# A minibinder for an actinobacterial Zn-ribbon/OB-fold protein, swap by swap

The target was a Zn-ribbon domain-containing OB-fold protein from Actinomycetota, possibly one domain of a longer sequence. OB folds are small beta barrels. The binder was a 66-residue helical minibinder. Everything below, structures and outcomes alike, comes from computation, and no effect has been checked at the bench.

Target sequence: MTDIRRPVPRPSPETTEFWEACRQERFQMPQCRDCGSFWFPPSAFCPQCWSLHWDWREASGSGQLHTFVIFRRQYHPAFPTPYALGVAQLEEGPRVLGRILTDGLDRLHVGLQVKLVWDHTGEWNIPAFQPVYDSGIEEPKVMGILKKLSG

Starting binder: QETATDRFWRRFLAILKELADEDYDPDDPDDNYESEEDRELARGIAAAGPEGAAYFYFNFRKLLRQ

Co-folded model of the target and the binder:
């Protein structure tokens, strides 16, 4: 057991372009030209209408936490516990699993707004999600700019 | 009237919840899995680390098979 110990992505022919875009911090998903559906993971044709006509589209990375699991047991020494894995229901439609990067695991709940952030792991950029509180503005714990003029 | 997508997420989340259980024993796992495929996927995710890129690899492969 040397120093190469983290699991890394293993791209396939269908996902190579996705992972290459991730290296440039671009989150892309296929979108069907015929029915407009977005889907994930990438595949050769639209799973909704079977069209072979689709394009890579920049996706927003915005959505809501559909569900999550908190790991307190450590499976790999490179991944300290506790941490959360969550399923984000993206605005475009697809569900994507990723780490939920937060210092407040006890604040996680279903329906929480999340936004894609990049988890830099070696030479890879892995999609992850971060909670977005209130009107989507991350506030200092003392106060924020959009404190509704009450302060 | 569960869709294929809903079934996939129900099964996959059940695996993750089992792996997150502090009493999970990979040598003697409880039989909460629906199939041997799910049990084998759980062992693979546990061996690779659930938060790592192997998670995306397994998710892509399994989703395409569904």
């Amino acid at each position: 057991m040397t120093d190469i110990r983290r699991p890394v992505p293993r791209p396939s022919p269908e996902t190579t372009e996705f992972w290459e875009a991730c290296r440039q911090e671009r989150f892309q998903m296929p979108q069907c030209r015929d029915c407009g559906s977005f889907w994930f993971p990438p595949s050769a044709f639209c799973p909704q209408c079977w069209s072979l006509h689709w394009d890579w589209r920049e996706a927003s990375g915005s959505g809501q936490l559909h569900t999550f699991v908190i790991f307190r047991r450590q499976y790999h020494p490179a991944f300290p516990t506790p941490y959360a894995l969550g399923v984000a229901q993206l605005e475009e439609g697809p569900r994507v699993l990723g780490r939920i990067l937060t210092d407040g695991l006890d604040r996680l709940h279903v329906g929480l707004q999340v936004k894609l952030v990049w988890d830099h792991t070696g030479e890879w950029n892995i999609p992850a999600f971060q909670p977005v509180y209130d009107s989507g503005i991350e506030e200092p714990k003392v106060m924020g700019i959009l404190k509704k003029l009450s302060g | 009237q569960e869709t294929a997508t809903d079934r996939f997420w129900r099964r996959f989340l059940a695996i993750l919840k089992e792996l997150a259980d502090e009493d999970y024993d990979p040598d003697d796992p409880d039989d909460n899995y629906e199939s041997e495929e799910d049990r084998e996927l759980a062992r693979g995710i546990a061996a690779a680390g659930p938060e790592g890129a192997a998670y995306f690899y397994f998710n892509f492969r399994k989703l395409l098979r569904q």

The target's site is a largely greasy strand surface (Thr67, Val69, Phe71, Tyr83, Leu85, Val87, Leu97) with charged Arg95, Arg99 and Asp119 around it. Loops flank it: Pro7 to Arg10, Phe40 to Pro42, and Arg72 to His76. Phe18 and Trp19 add a short helical patch. In the starting model, binder helix 1 lay over the strands and helix 3 reached toward the loops.

Each round tried its swaps on the running best, meaning the best design up to then.

## 1. L16I/Y24W

Following L16I/Y24W, the modelled complex with the target was about equally stable, so the running best stayed as it was. Binder Leu16, in helix 1, had packed on target Phe71 and Leu97; Ile16 used Val69 and Phe71. In the loop after that helix, Trp24 kept the backbone hydrogen bond to target Arg73 and added contact with Tyr75. Ile is about as greasy as Leu, which may be why little changed.

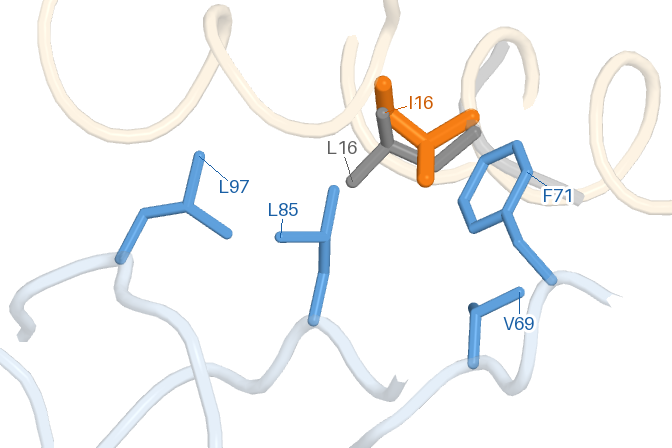
L16I, with the old side chain in gray, the new one in orange and target residues Val69, Phe71, Leu85 and Leu97 in blue. These views use one predicted model apiece and draw its polar contacts as dashes; the text goes by what most predictions agree on, which may be fewer bonds.

## 2. E51I/F56N

With E51I/F56N, the binder was predicted to bind the target more strongly, and both swaps were carried forward. Both positions are in helix 3. Ile51 kept Glu51's packing on target Phe79 and Tyr83 and added Arg99. Phe56 had made no steady contact, whereas the Asn56 side chain hydrogen-bonded to the backbone of target Val8 and Arg10. A greasy side chain probably suits the aromatic pair better than a charged one, but the two swaps were not separated.

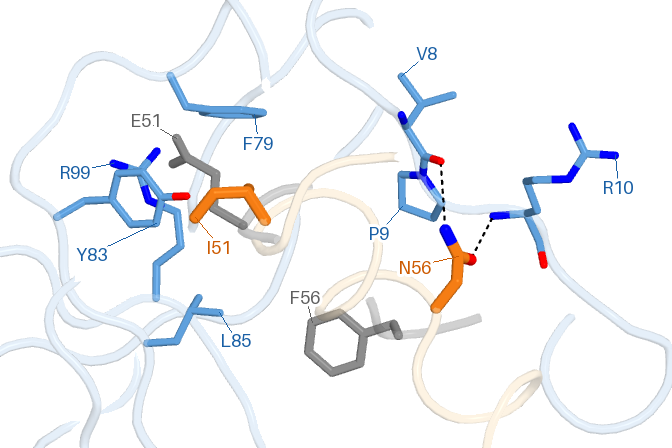
E51I and F56N, shown with target residues Val8, Pro9, Arg10, Phe79, Tyr83, Leu85 and Arg99.

## 3. K17R/L19T/E22R

For K17R/L19T/E22R, the predicted outcome was a loss of affinity, and the running best stood. In helix 1, Arg17 kept Lys17's packing on target Val69 and added hydrogen bonds to Thr67 and the backbone of Phe68. Thr19 held on to Leu19's contacts with Tyr75. In the loop, residue 22 had only glancing contact before and after. Binder Ala46 lost Tyr75, and Asn56 lost its packing on Arg10. One possible factor is that Arg22 put positive charge near the target's own Arg72 and Arg73.

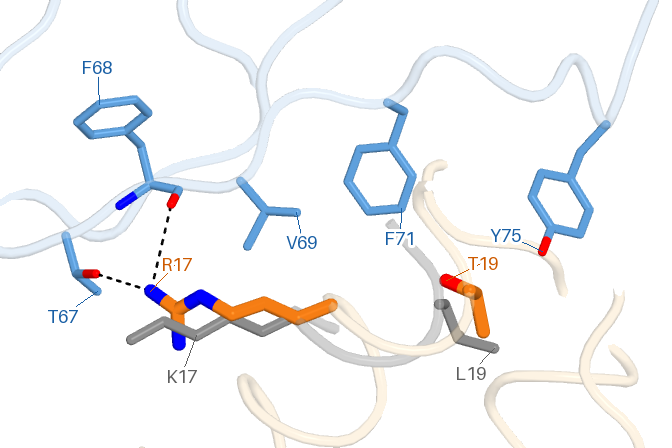
K17R and L19T, shown with target residues Thr67, Phe68, Val69, Phe71 and Tyr75.

## 4. P26E/F58Y

From what the model said, P26E/F58Y likely diminished binding, so neither swap was kept. Loop residue 26 had no steady contact either way. In helix 3, Phe58 had packed on target Thr15, Phe40 and Pro41. Tyr58 gained a hydrogen bond to the backbone of Arg10 but gave up Phe40, and binder Tyr55 lost its hydrogen bond to Asp119. The added hydroxyl may fit this greasy patch less well than plain Phe.

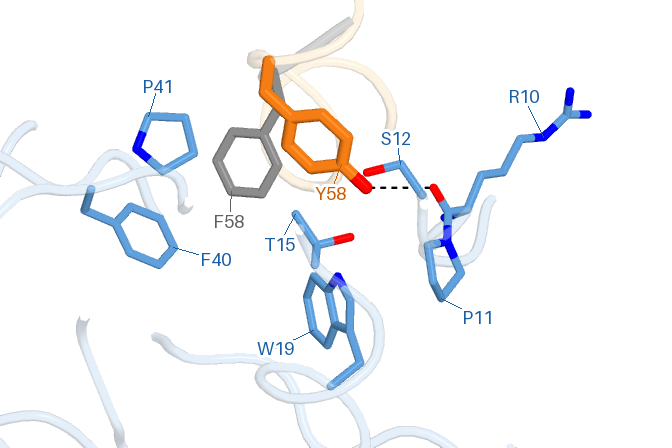
F58Y, shown with target residues Arg10, Pro11, Ser12, Thr15, Trp19, Phe40 and Pro41.

## 5. L13R/Y55E/Y57F

Following L13R/Y55E/Y57F, the modelled complex was far less stable, and the running best was retained. Leu13, in helix 1, had packed on target Thr67 and Val87; Arg13 only grazed Thr67. In helix 3, Tyr55 had covered Pro7, Val8, Pro9, Phe79 and Ile126 and hydrogen-bonded to Asp119. Glu55 kept only Pro9 and gained a hydrogen bond to Trp19. Residue 57 moved from Leu97 to Pro41 as the whole binder shifted. Putting two charged side chains where greasy contact had been is a likely cause, though the shares can't be divided.

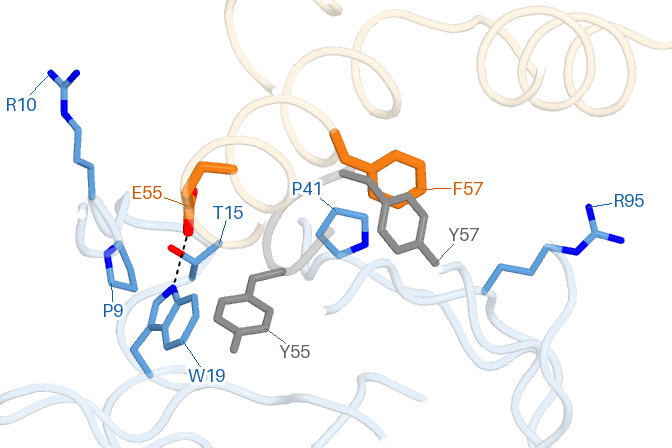
Y55E and Y57F, with the old binder laid onto the new pose and target residues Pro9, Arg10, Thr15, Trp19, Pro41 and Arg95.

## 6. E22R/G49L

With E22R/G49L, the binder was predicted to bind much less strongly, and the running best was unchanged. Gly49, in the loop before helix 3, had only brushed target Tyr75 and His76. Leu49 packed on Phe71 and Tyr75, yet the binder shifted: Trp9 lost Leu97, Leu13 lost Val87, and Pro50 left Phe71. Arg22 found no steady partner. The added bulk at 49 may have pushed the binder out of place.

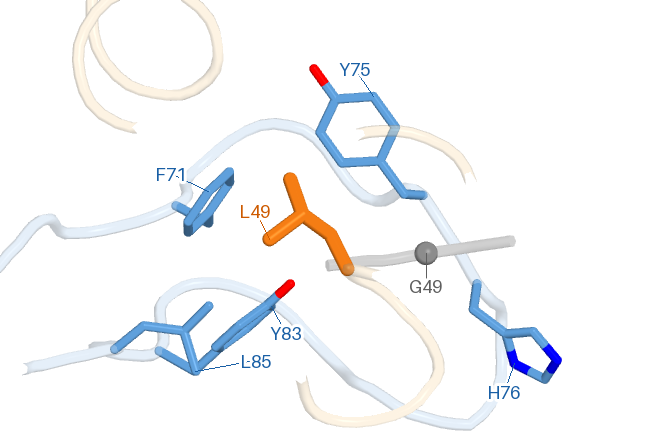
G49L, shown with target residues Phe71, Tyr75, His76, Tyr83 and Leu85.

## 7. K17R/F60Y

For K17R/F60Y, the predicted outcome was a gain of affinity, and both swaps joined the running best. Arg17 again kept the packing on target Val69 and added a hydrogen bond to Thr67, which Lys17 had lacked. Loop residue 60 touched nothing steadily as Phe or as Tyr. The visible change is therefore at 17, where the extra hydrogen bond may help, but the pair was never split.

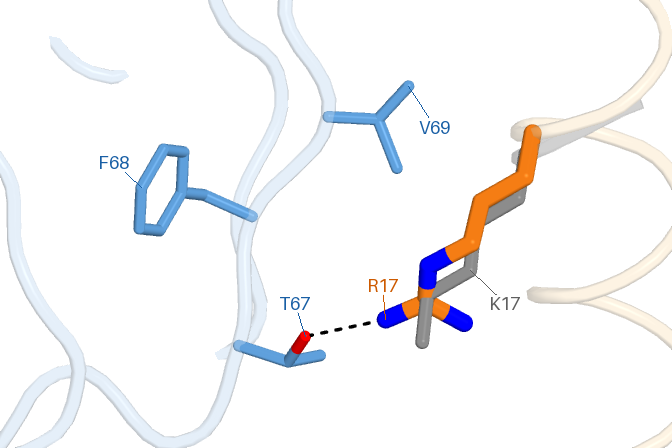
K17R, shown with target residues Thr67, Phe68 and Val69.

## 8. L13V/A48T

From what the model said, L13V/A48T likely had no real effect on binding, and the running best was left alone. Val13 kept Leu13's packing on target Thr67. At the end of helix 2, Thr48 made only light contact with His76, much as Ala48 had. Val is smaller than Leu but still greasy, which may explain why the site tolerated it.

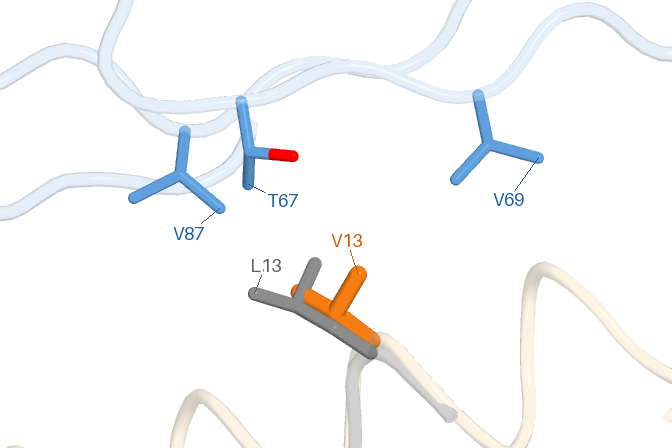
L13V, shown with target residues Thr67, Val69 and Val87.

## 9. L16W/Y57F

Following L16W/Y57F, the modelled complex was less stable, and the swaps were dropped. Trp16 touched target Val69, Phe71, Leu85 and Leu97, where Leu16 had held Phe71 alone. Phe57 left Leu97 for Thr15, Phe18, Trp19, Phe40 and Pro41. Meanwhile binder Asp6 lost its salt bridge with Arg95, Trp9 lost Leu97, and Arg17 lost its hydrogen bond to Thr67. The large Trp may have gained its contacts at its neighbors' expense.

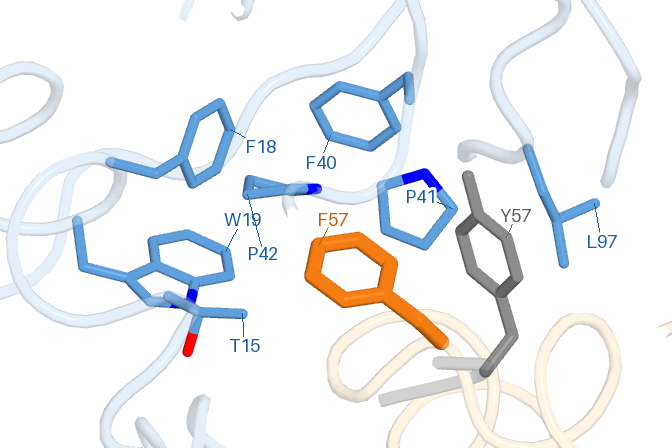
Y57F, shown with target residues Thr15, Phe18, Trp19, Phe40, Pro41, Pro42 and Leu97.

## 10. I51L/N56F

With I51L/N56F, the binder was predicted to bind less strongly, so the running best kept Ile51 and Asn56. Leu51 held the same target residues, Phe79, Tyr83 and Arg99, and even added a backbone hydrogen bond to Tyr83. Phe56 packed on Pro7 but lost Asn56's hydrogen bonds to the backbone of Val8 and Arg10. Phe has no polar group with which to replace them, a plausible reason for the drop.

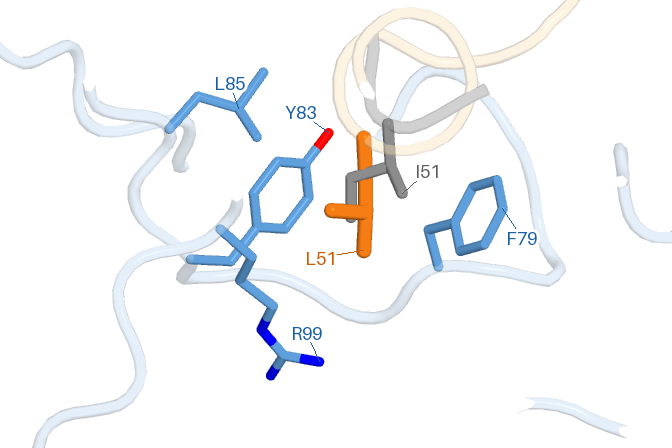
I51L, shown with target residues Phe79, Tyr83, Leu85 and Arg99.

## 11. I51E/A54S

For I51E/A54S, the predicted outcome was a large loss of affinity, and neither swap was kept. Glu51 formed salt bridges with target Arg6 and Arg99, but it left Phe79 and Tyr83 and sat near Asp119, which is also negative. One turn along helix 3, Ser54 only skimmed the surface where Ala54 had packed on Leu85 and Leu97. The salt bridges apparently did not make up for the lost greasy contact and the nearby like charge.

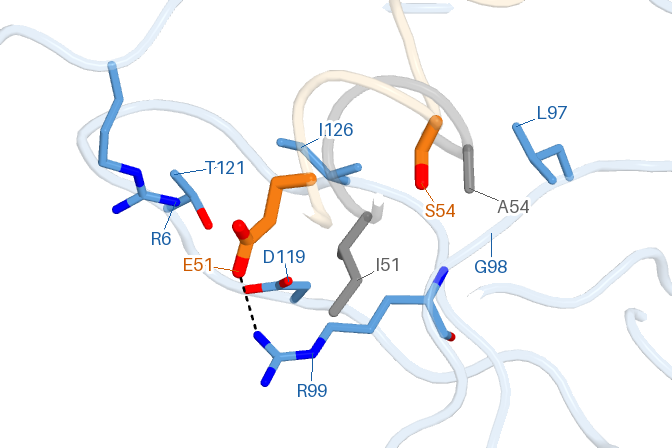
I51E and A54S, with the old binder laid onto the new pose and target residues Arg6, Leu97, Gly98, Arg99, Asp119, Thr121 and Ile126.

## 12. W9L/L19F/Y24F

From what the model said, W9L/L19F/Y24F likely enhanced binding, and all three became part of the running best. In helix 1, Leu9 packed on the same target residues as Trp9: Val87, Arg95 and Leu97. Phe19 repeated Leu19's packing and backbone hydrogen bond at Tyr75. Phe24 kept the backbone hydrogen bond to Arg73 but no longer packed on it. These contacts hardly differ, so they don't explain the gain.

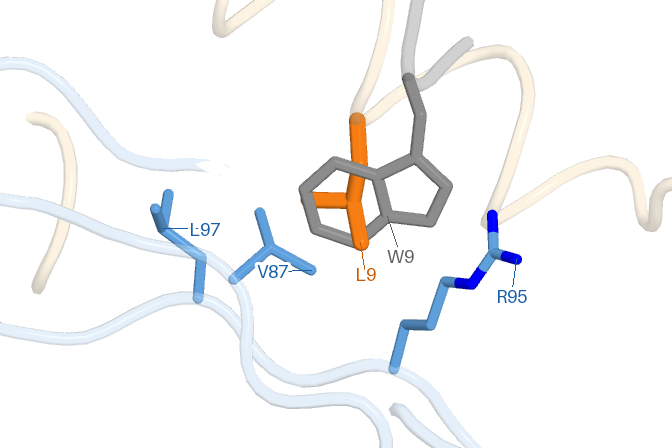
W9L, shown with target residues Val87, Arg95 and Leu97.

## 13. I51P/Y55F/R61F

Following I51P/Y55F/R61F, the modelled complex was less stable, and the running best held. Pro51 kept target Phe79, Tyr83 and Arg99 and added Leu85. Phe55 lost Tyr55's hydrogen bonds to Asp119 and Thr121, along with Phe79. In helix 4, Phe61 exchanged a hydrogen bond to the backbone of Pro42 for packing on Pro41. Phe55 lacks the hydroxyl that Tyr offers Asp119, which may account for part of the loss.

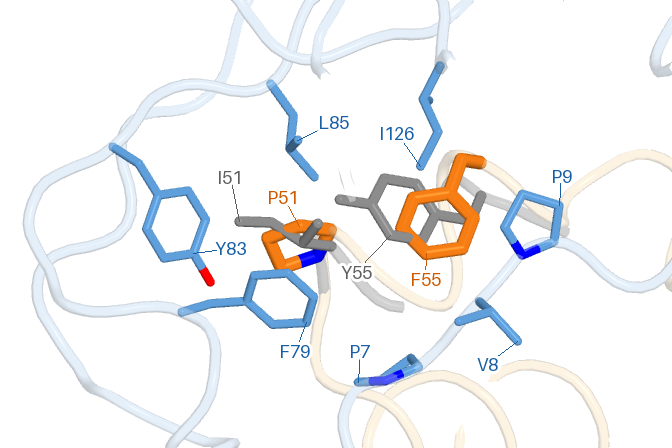
I51P and Y55F, shown with target residues Pro7, Val8, Pro9, Phe79, Tyr83, Leu85 and Ile126.

## 14. F19W/G52Y/N56V

With F19W/G52Y/N56V, the binder was predicted to bind far less strongly, and nothing was carried forward. Trp19 kept Phe19's contacts with target Tyr75. In helix 3, Tyr52 gained packing on Pro7 and a hydrogen bond to Arg10, but Val56 had no steady contact at all. Val cannot make the side-chain hydrogen bonds Asn56 had made to Val8 and Arg10, a likely contributor among three swaps.

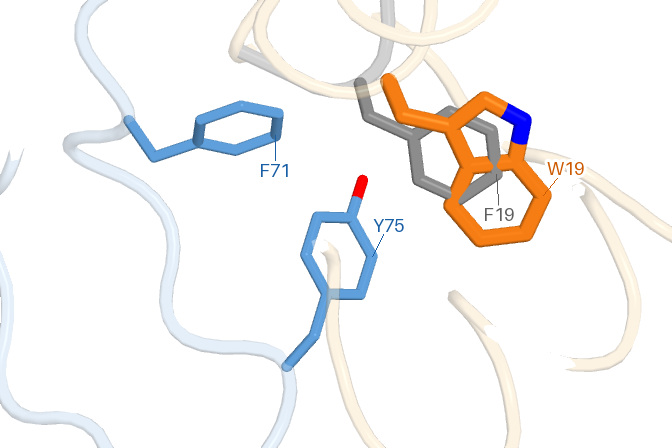
F19W, shown with target residues Phe71 and Tyr75.

## 15. L9A/A20I

For L9A/A20I, the predicted outcome was a large loss of affinity, and the running best remained. Ala9 reached only target Val87, losing Arg95 and Leu97. At the end of helix 1, Ile20 kept Phe71 and added Tyr75, while Arg17 lost its hydrogen bond to Thr67 and Phe24 its backbone bond to Arg73. Ala is probably too small to fill the space at position 9.

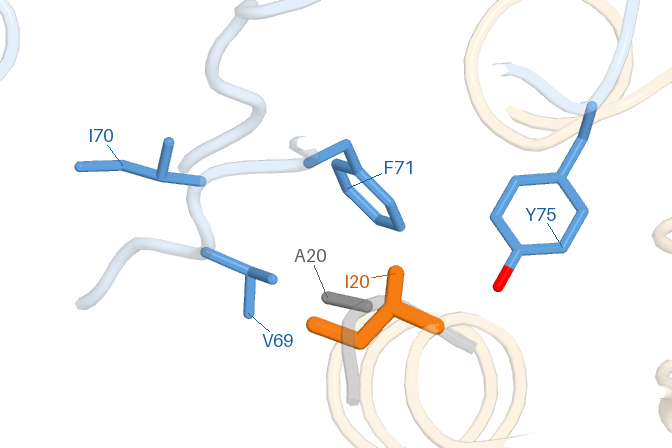
A20I, shown with target residues Val69, Ile70, Phe71 and Tyr75.

## 16. L9F/A20I/F24E

From what the model said, L9F/A20I/F24E likely diminished binding, so the running best kept its residues. Phe9 spread over target Thr67, Val69, Leu85, Val87 and Leu97, but Leu13 lost Thr67 and Val87, and Phe12 lost Leu97. Ile20 slipped off Phe71, and Glu24 lost the backbone hydrogen bond to Arg73. The bulkier Phe9 may have crowded out its helix 1 neighbors.

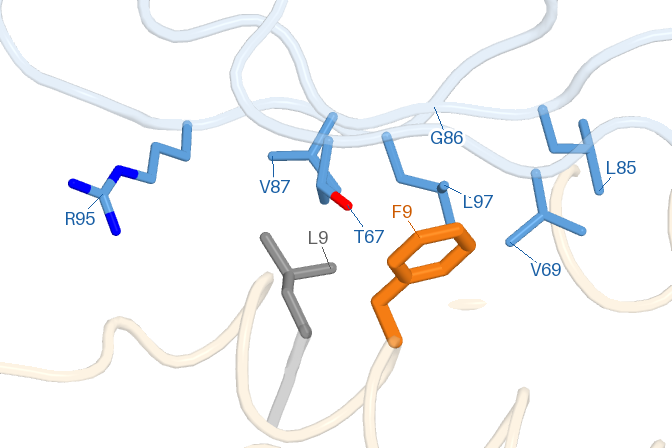
L9F, shown with target residues Thr67, Val69, Leu85, Gly86, Val87, Arg95 and Leu97.

## 17. L9Y/A48Y

Following L9Y/A48Y, the modelled complex was less stable, and both swaps were set aside. Tyr9 kept target Arg95 and Leu97 and hydrogen-bonded to the backbone of Arg95, but lost Val87. Tyr48 kept Pro7 and added Asp3. Binder Ala54 lost Leu97. Tyr is larger and more polar than Leu, and may suit this greasy spot less well.

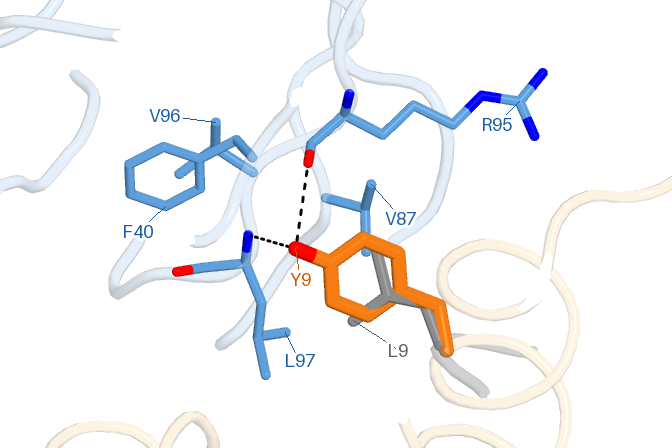
L9Y, shown with target residues Phe40, Val87, Arg95, Val96 and Leu97.

## 18. T5V/F24A

With T5V/F24A, the binder was predicted to bind about as strongly, and the running best was not replaced. Near the start of helix 1, Val5 packed on target Pro41 in place of Thr5's hydrogen bond to the backbone of Phe40. Ala24 kept the backbone hydrogen bond to Arg73. That bond doesn't use the side chain, which may be why trimming Phe24 cost little.

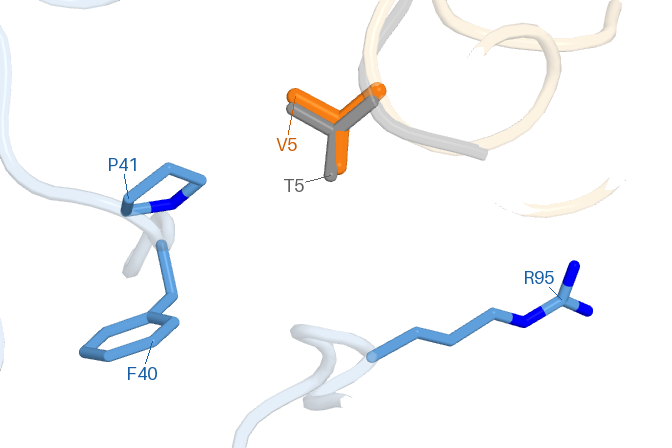
T5V, shown with target residues Phe40, Pro41 and Arg95.

## The final design

The overall best was the running best from round 12. It carries E51I, F56N, K17R, F60Y, W9L, L19F and Y24F, and was predicted to bind far more strongly than the start.

Final binder: QETATDRFLRRFLAILREFADEDFDPDDPDDNYESEEDRELARGIAAAGPIGAAYNYFNYRKLLRQ

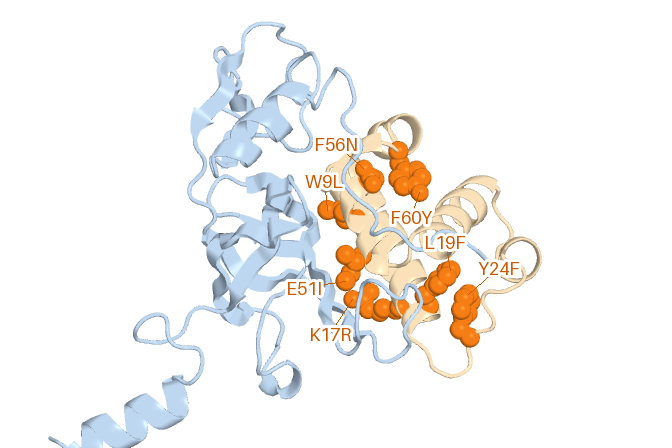
The whole final complex, with the target in pale blue, the binder in pale orange and the side chains that differ from the start as orange spheres.

## What this target wants from a binder

Nearly every swap was tested in company, so these are leanings in the predictions, not isolated effects.

Along helix 1, the predictions favor mid-sized greasy side chains against the target's strands. Leu served best at 9, where Ala, Phe and Tyr all came in losing sets. Leu or Val was acceptable at 13, and Leu or Ile at 16. Arg at 17 can reach Thr67, though it appeared in one losing set as well as a winning one. Phe at 19 sits well against Tyr75. Position 24 appears to matter mainly for its backbone bond to Arg73.

In helix 3, the predictions favor Ile at 51 against Phe79 and Tyr83, Tyr at 55 for Asp119, Asn at 56 for the backbone of Val8 and Arg10, and Phe at 58 for the patch around Phe40 and Pro41.

What to avoid: charge at 13, 51 or 55, extra bulk at 16, 20 or 49, and Arg at 22, which appeared only in losing sets. Above all, don't judge a swap by its own new contacts alone; several gained some while neighboring residues lost theirs.